Biochemist: An isoleucine in a loop of our target, a MarR family DNA-binding transcriptional regulator from Micromonosporaceae, sits surrounded by side chains from a 77-residue helical minibinder.

The target is: MRGQALFAFVRFWSRRWTGAETQRGRDVMVVEAVHALSGRSRPTSINDVARELGLDQSGVSRMVTRAEQQGFVVRRAAGRIGAASVITNTDAGEELLRQAHAWQDEVLRALTADWPAEDVESLMTLMERLVRAQSGEAGQTQ

The starting binder is: MTVEEFREQLEALSDDDLFEVFENAYVISKQEAEQSDPDSDATKLYKRIAEVHDTGRGSREEKIELIAELYEMYQAQ

Here is the predicted structure of the unmutated complex.
Amino acid sequence: MRGQALFAFVRFWSRRWTGAETQRGRDVMVVEAVHALSGRSRPTSINDVARELGLDQSGVSRMVTRAEQQGFVVRRAAGRIGAASVITNTDAGEELLRQAHAWQDEVLRALTADWPAEDVESLMTLMERLVRAQSGEAGQTQ
Amino acid sequence: MTVEEFREQLEALSDDDLFEVFENAYVISKQEAEQSDPDSDATKLYKRIAEVHDTGRGSREEKIELIAELYEMYQAQ
């Protein structure tokens, strides 16, 4: 059984994935969630971000507020009271995300330095498939 | 729509949906307060909404009342 290997990897890297202070990591989580959701035809709300991160709304609202205070996201009102606000990344937020992704790519390259390129490609494709499945949306829609 | 009709819509929302509506109300109240005198009713309402938003402490009933007050101030007919 190989499930243990997956979670050993996650456990080891969960404290190191951003390399930075815990707060920087939370800002990256918010910006990444907003970025991932931005390809959809509908706007990104707090509930969307919470669902994407698998975290509770109150915690996500504080994370979004903090990221906004740091200039990484903007929260815009929907014009109608009774609708949901919209969250978008700023240029600074997208730059933070690029820097985080660059660091993550460095880690991957170092860990897989001796691997054939096709094996790294296959691993990443399969990991992306796993990430989609964990949302429940891909697994539920068949 | 009347404030009472709007309040009924809020009362029908799930807790998750009410949370989103409150987040939007917070943003609207902040924008309106920025365009208002510091001692205006708009600024006072914003401060009450902001306190609930910033602390994360507010009952469902408190959130509904604050959103309804905002609706009454700006969007009720």

Structural biologist: Every structure and outcome I describe is a computed view of that interface, not a measurement. Each step makes a replacement in the best binder so far, the parent.

Biochemist: The binder's Phe19, in helix 2, rests against target Ile46, Gln57, Ser58 and Ser61. What is the net effect of Phe19→Asp?

Structural biologist: A predicted loss in binding. Aspartate only grazes Gln57, and binder Asp16 loses its backbone hydrogen bond to that residue. A short, charged side chain probably cannot cover the surface as the ring does.

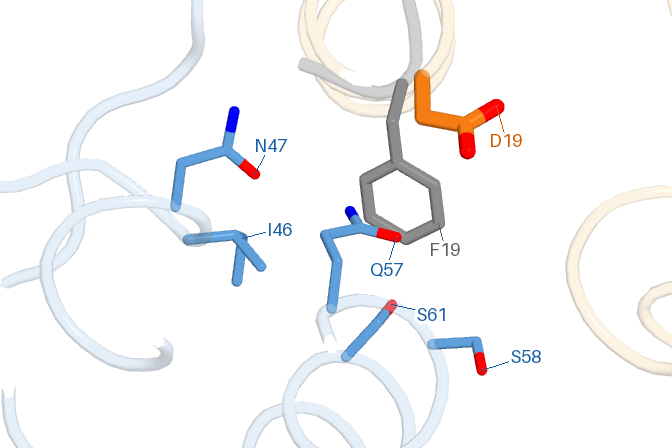
Phe19→Asp, with the old side chain gray, the new one orange, and target Ile46, Asn47, Gln57, Ser58 and Ser61 blue. In every panel, a dashed line is a polar contact in that particular model; some don't hold up in repeat predictions, and the text doesn't count them.

Biochemist: In helix 4, binder Gln75 hydrogen-bonds to the backbone of target Gly79 and Ile81 and lies against Arg80 and Ile81. Would Gln75→Leu hurt the grip?

Structural biologist: Yes, it is expected to weaken binding. Leucine makes no lasting contact with the target. It lacks an amide, so it presumably has no way to hold the loop's exposed backbone.

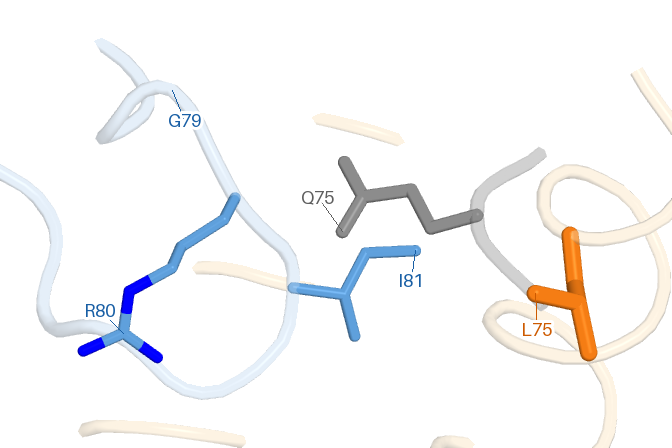
Gln75→Leu beside target Gly79, Arg80 and Ile81.

Biochemist: Binder Glu20, in helix 2, hydrogen-bonds to target Ser45 and the Asn47 backbone, and touches Asn47 and Ala84. Would Glu20→Phe outcompete the parent?

Structural biologist: No, it is predicted to lose. The ring meets target Ile46, Asn47, Gln57 and Val60, and binder Asp17 gains a hydrogen bond to Asn47. But the glutamate's hydrogen bonds disappear, as do those from binder Asp16's backbone, and the new packing apparently cannot compensate.

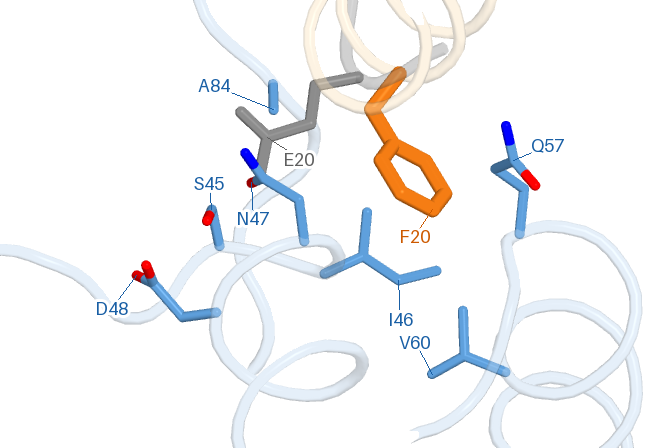
Glu20→Phe among target Ser45, Ile46, Asn47, Gln57, Val60 and Ala84.

Biochemist: Back to the binder's ring over target Ile46, Gln57, Ser58 and Ser61. What is the expected outcome of Phe19→Lys?

Structural biologist: Binding is likely impaired, by the prediction. Lysine keeps only Gln57, and binder Asp16 again loses its backbone bond there. Since either charge fares poorly, lost ring packing seems the common cause.

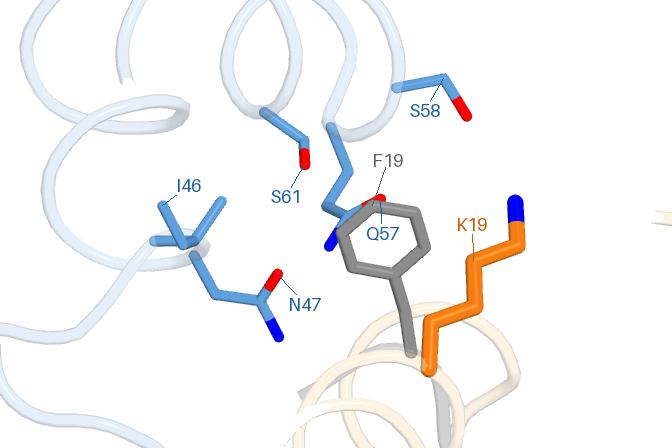
Phe19→Lys with target Ile46, Gln57, Ser58 and Ser61.

Biochemist: Binder Asp54, in helix 3, has no stable contact with the target. What does Asp54→Glu do to binding overall?

Structural biologist: No net effect is predicted. Glutamate makes no lasting contact either, so the interface probably sees little difference. The parent stays.

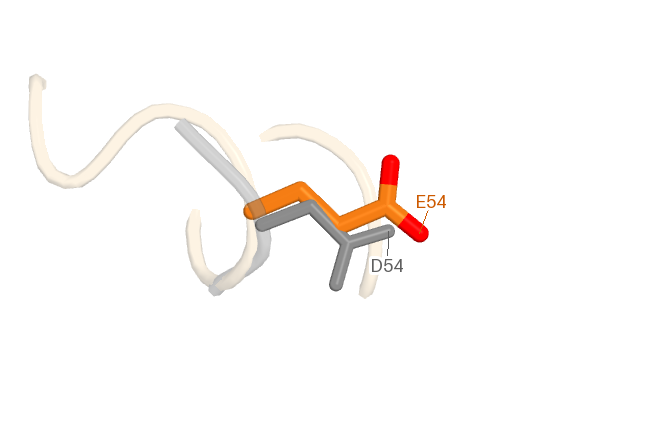
Asp54→Glu, with no target residue near enough to draw.

Biochemist: Would Phe19→Tyr loosen the binder's hold, given that ring's contacts with target Ile46, Gln57 and the nearby serines?

Structural biologist: No, modelled binding holds steady. Tyrosine keeps Ile46 and Gln57, though not the serines, and its similar ring may be enough in this parent. Phenylalanine is retained.

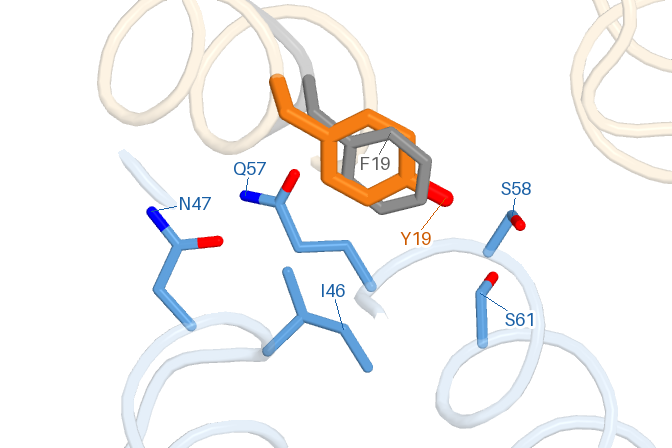
Phe19→Tyr with target Ile46, Gln57, Ser58 and Ser61.

Biochemist: Binder Asp17, in helix 2, just brushes target Asn47. Would Asp17→Glu beat the parent to the target?

Structural biologist: Plausibly not; they are predicted to be evenly matched. Glutamate finds no steady partner, suggesting that the glancing contact matters little. Asp17 stays.

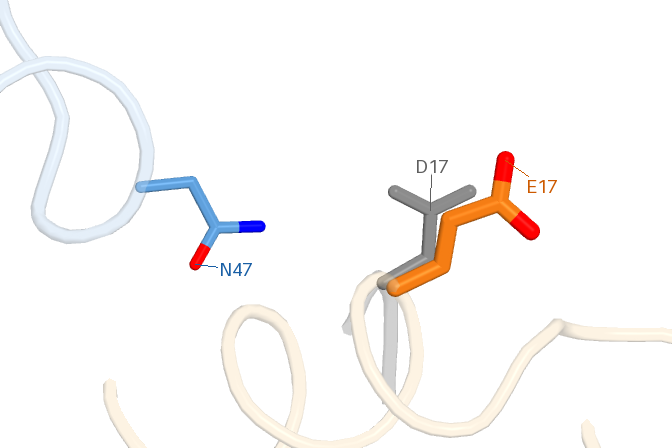
Asp17→Glu near target Asn47.

Biochemist: Its neighbour Asp16 bonds through its backbone to target Asn47 and Gln57, and leans on Gln57. How should Asp16→Glu compare with the parent?

Structural biologist: Expected binding is comparable. Glutamate keeps those contacts, adding packing against Asn47 and a salt bridge to target Arg51. Solvent competition may leave that bridge worth little, and the replacement is not carried forward.

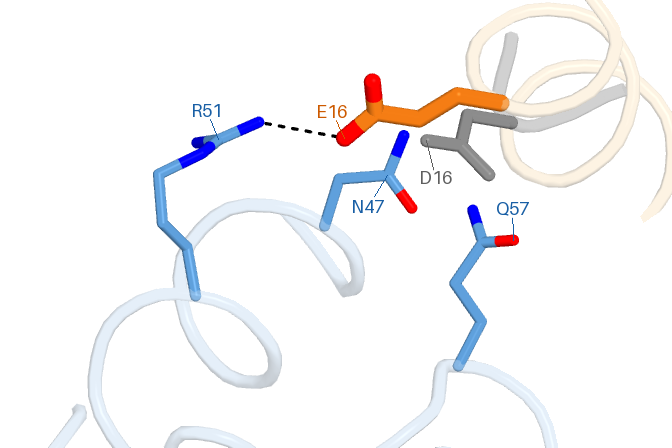
Asp16→Glu with target Asn47, Arg51 and Gln57.

Biochemist: Farther along helix 2, binder Gln31 skims target Ala77. What is the net effect of Gln31→Ala?

Structural biologist: A net loss in computed binding. Alanine has no persistent target contact, but the original touch is so light that the contacts don't explain the result.

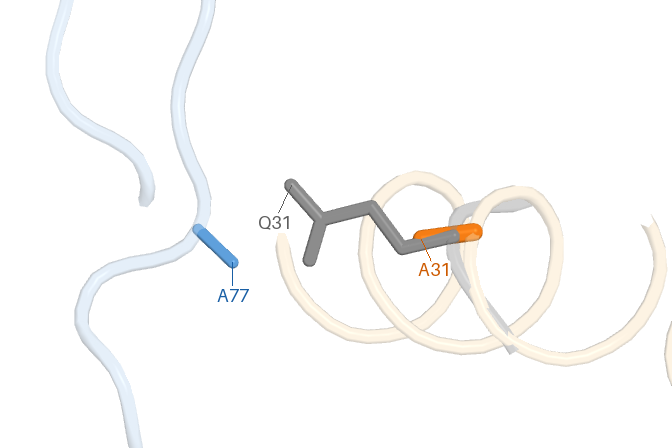
Gln31→Ala near target Ala77.

Biochemist: Binder Val21, also in helix 2, sits against Gly82 in the target loop. Would Val21→Ala weaken the grip?

Structural biologist: No, binding is predicted to hold. Alanine still reaches Gly82, and binder Asp16 gains a hydrogen bond to target Gln57. A small side chain seems sufficient, though the parent keeps valine.

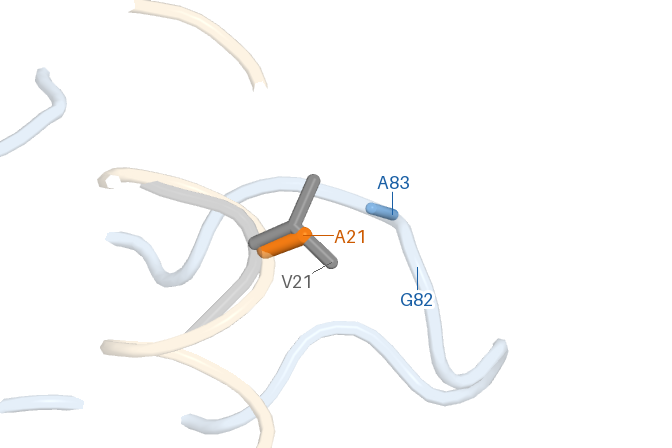
Val21→Ala beside target Gly82 and Ala83.

Biochemist: Take binder Glu20 again, with its bonds to target Ser45 and the Asn47 backbone. Would Glu20→Asp outcompete the parent?

Structural biologist: Yes, plausibly it would, according to the prediction, and it becomes the new parent. Aspartate keeps those bonds and adds others to the target's Asn47 side chain and Ile46 backbone. The shorter arm probably seats the carboxylate more snugly at the start of that target helix.

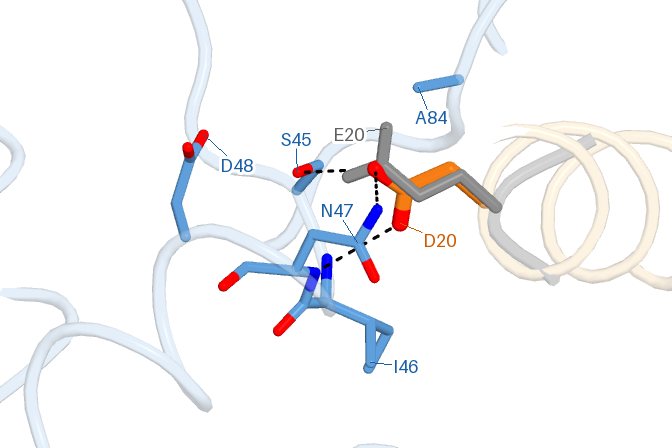
Glu20→Asp among target Ser45, Ile46, Asn47 and Ala84.

Biochemist: With Asp20 in place, binder Phe19 still covers target Ile46, Gln57, Ser58 and Ser61. What do you expect of Phe19→His?

Structural biologist: Predicted binding is likely impaired. Histidine touches Ile46 and Gln57 but misses the serines. Tyrosine shows that pattern without penalty in the earlier parent, so histidine's smaller, more polar ring may be part of the difficulty.

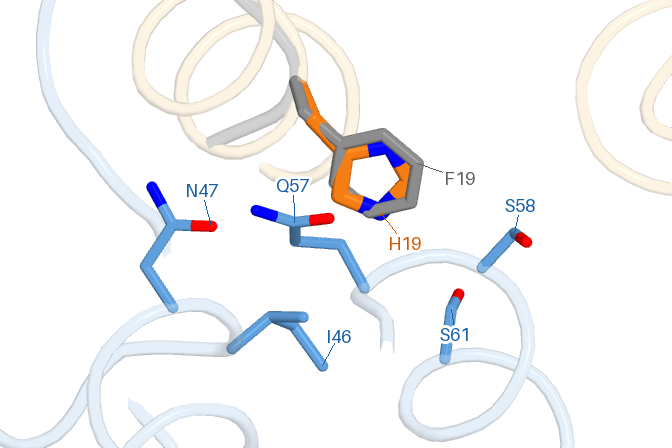
Phe19→His with target Ile46, Gln57, Ser58 and Ser61.

Biochemist: Binder Glu23, in helix 2, touches target Ile46, hydrogen-bonds to Ser61 and forms a salt bridge with Arg75. On balance, what does Glu23→Trp do?

Structural biologist: It gives a net loss in modelled binding. Tryptophan keeps the Ser61 bond and contacts target Ile46, Val64, Arg75 and Ser85, without the salt bridge. Binder Phe19 trades target Ser58 and Ser61 for Val60, so the bulky indole may be crowding it out of position.

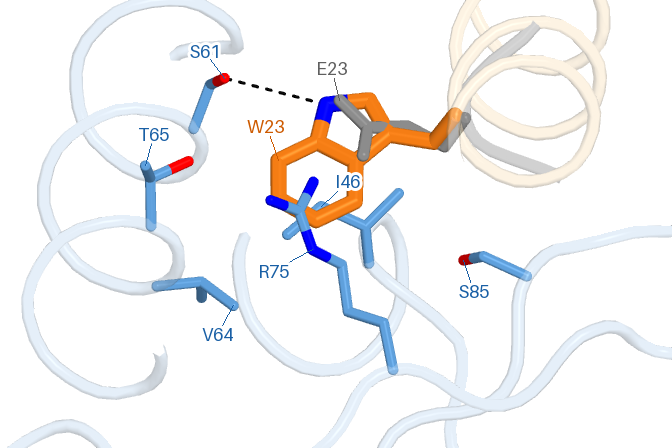
Glu23→Trp among target Ile46, Ser61, Val64, Arg75 and Ser85.

Biochemist: Binder Leu70, in helix 4, presses against that loop isoleucine, target Ile81. Would Leu70→Ile hurt the grip?

Structural biologist: No, expected binding holds steady. The new side chain also meets Ile81, probably offering similar hydrophobic cover. Binder Asp20 loses its bond to the target's Ile46 backbone at no evident cost. Leu70 stays.

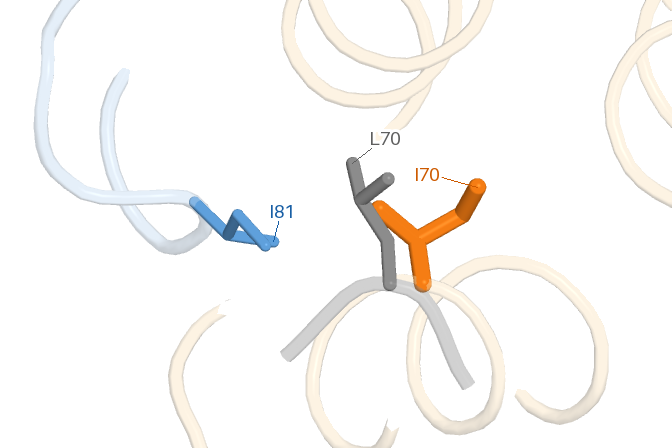
Leu70→Ile beside target Ile81.

Biochemist: Would Phe19→Tyr outcompete the current parent, which carries Asp20 and still lays its ring on target Ile46, Gln57, Ser58 and Ser61?

Structural biologist: No, this time it is predicted to lose. Tyrosine reaches Ile46, Gln57 and Ser61, but not Ser58. The contacts don't explain the difference from its earlier showing; tolerance of the hydroxyl may depend on the neighbouring binder residue.

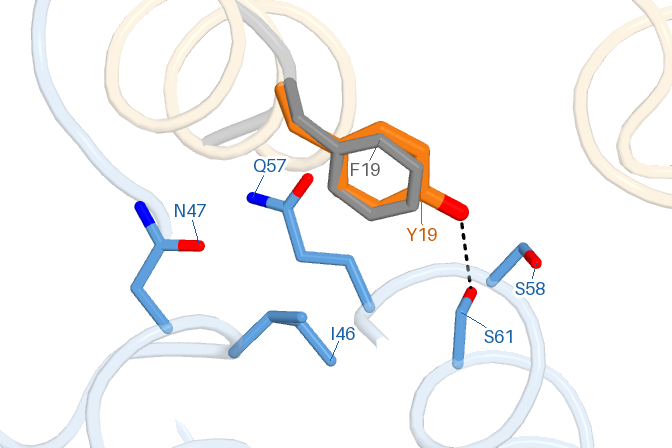
Phe19→Tyr alongside target Ile46, Asn47, Gln57, Ser58 and Ser61.

Biochemist: Binder Glu23 still has its contacts with target Ile46, Ser61 and Arg75. What is the expected outcome of Glu23→Val?

Structural biologist: Predicted binding is likely improved, and this becomes the parent. Valine nestles against Ile46 and Arg75, giving up the salt bridge and hydrogen bond. Binder His53 now touches target Ser61, while binder Val27 loses target Arg76. A compact hydrophobic group probably fits here without burying a charge or displacing binder Phe19.

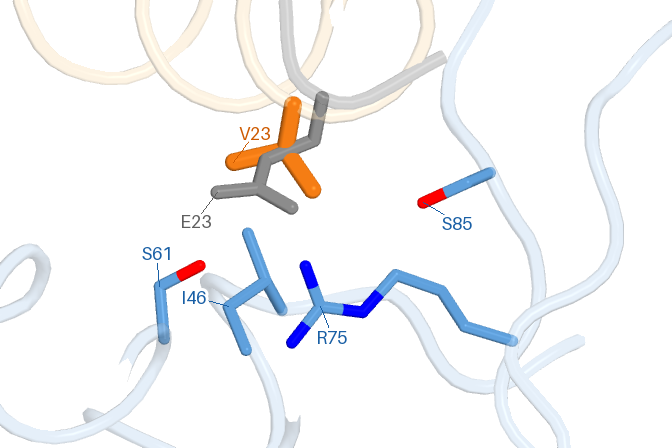
Glu23→Val among target Ile46, Ser61, Arg75 and Ser85.

Biochemist: In this parent, binder Gln31 again only grazes target Ala77. What is the net effect of Gln31→Glu?

Structural biologist: A predicted loss in binding. Glutamate still skims Ala77, but binder Gln75 loses its bonds to the target's Gly79 and Ile81 backbone and its packing against Ile81, which binder Tyr74 now touches. The added charge may indirectly disturb how helix 4 meets the loop.

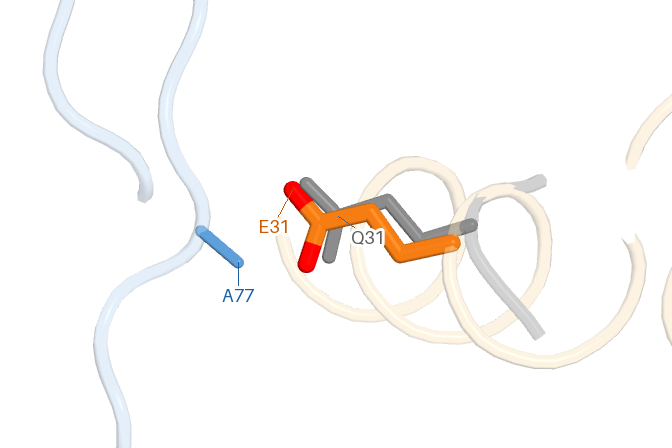
Gln31→Glu near target Ala77.

Biochemist: Which design comes out best overall?

Structural biologist: The one carrying Glu20→Asp and Glu23→Val. It is predicted to bind far better than the starting design, with a confidently modelled interface.

Its sequence is: MTVEEFREQLEALSDDDLFDVFVNAYVISKQEAEQSDPDSDATKLYKRIAEVHDTGRGSREEKIELIAELYEMYQAQ

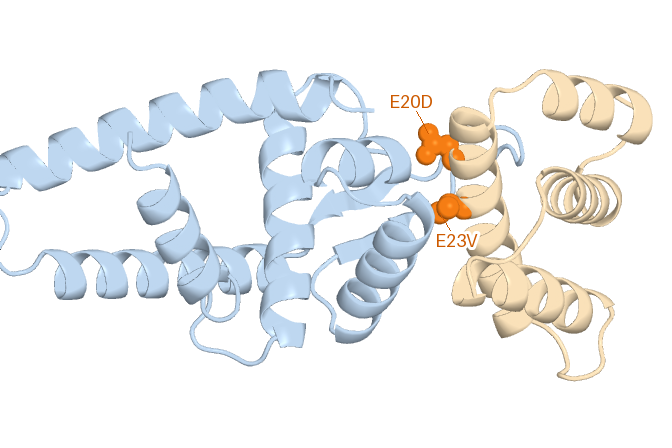
The final complex, with the target pale blue, the binder pale orange, and binder Asp20 and Val23 as orange spheres.

Biochemist: So what does this target want from a binder?

Structural biologist: The predictions favor an interface carried mainly by helix 2. They prefer phenylalanine at binder position 19, over target Ile46, Gln57, Ser58 and Ser61; a short carboxylate at 20, bonding to target Ser45 and Asn47; and a compact hydrophobic side chain at 23, against target Ile46 and Arg75.

At the loop, binder Phe6, Ile28, Leu70 and Tyr71 surround target Ile81, while the amides of binder Asn24 and Gln75 bond to the loop's backbone. Of these, only positions 70 and 75 are varied, so the others' importance is inferred from the structure. Glutamine is also favored at binder position 31, despite its faint contact.

The predictions argue against charged or more polar side chains at 19, bulky aromatics at 20 or 23, and giving up the amide at 31 or 75. They favor side chains that fit closely, and an extra salt bridge or a larger contact patch does not by itself improve expected binding.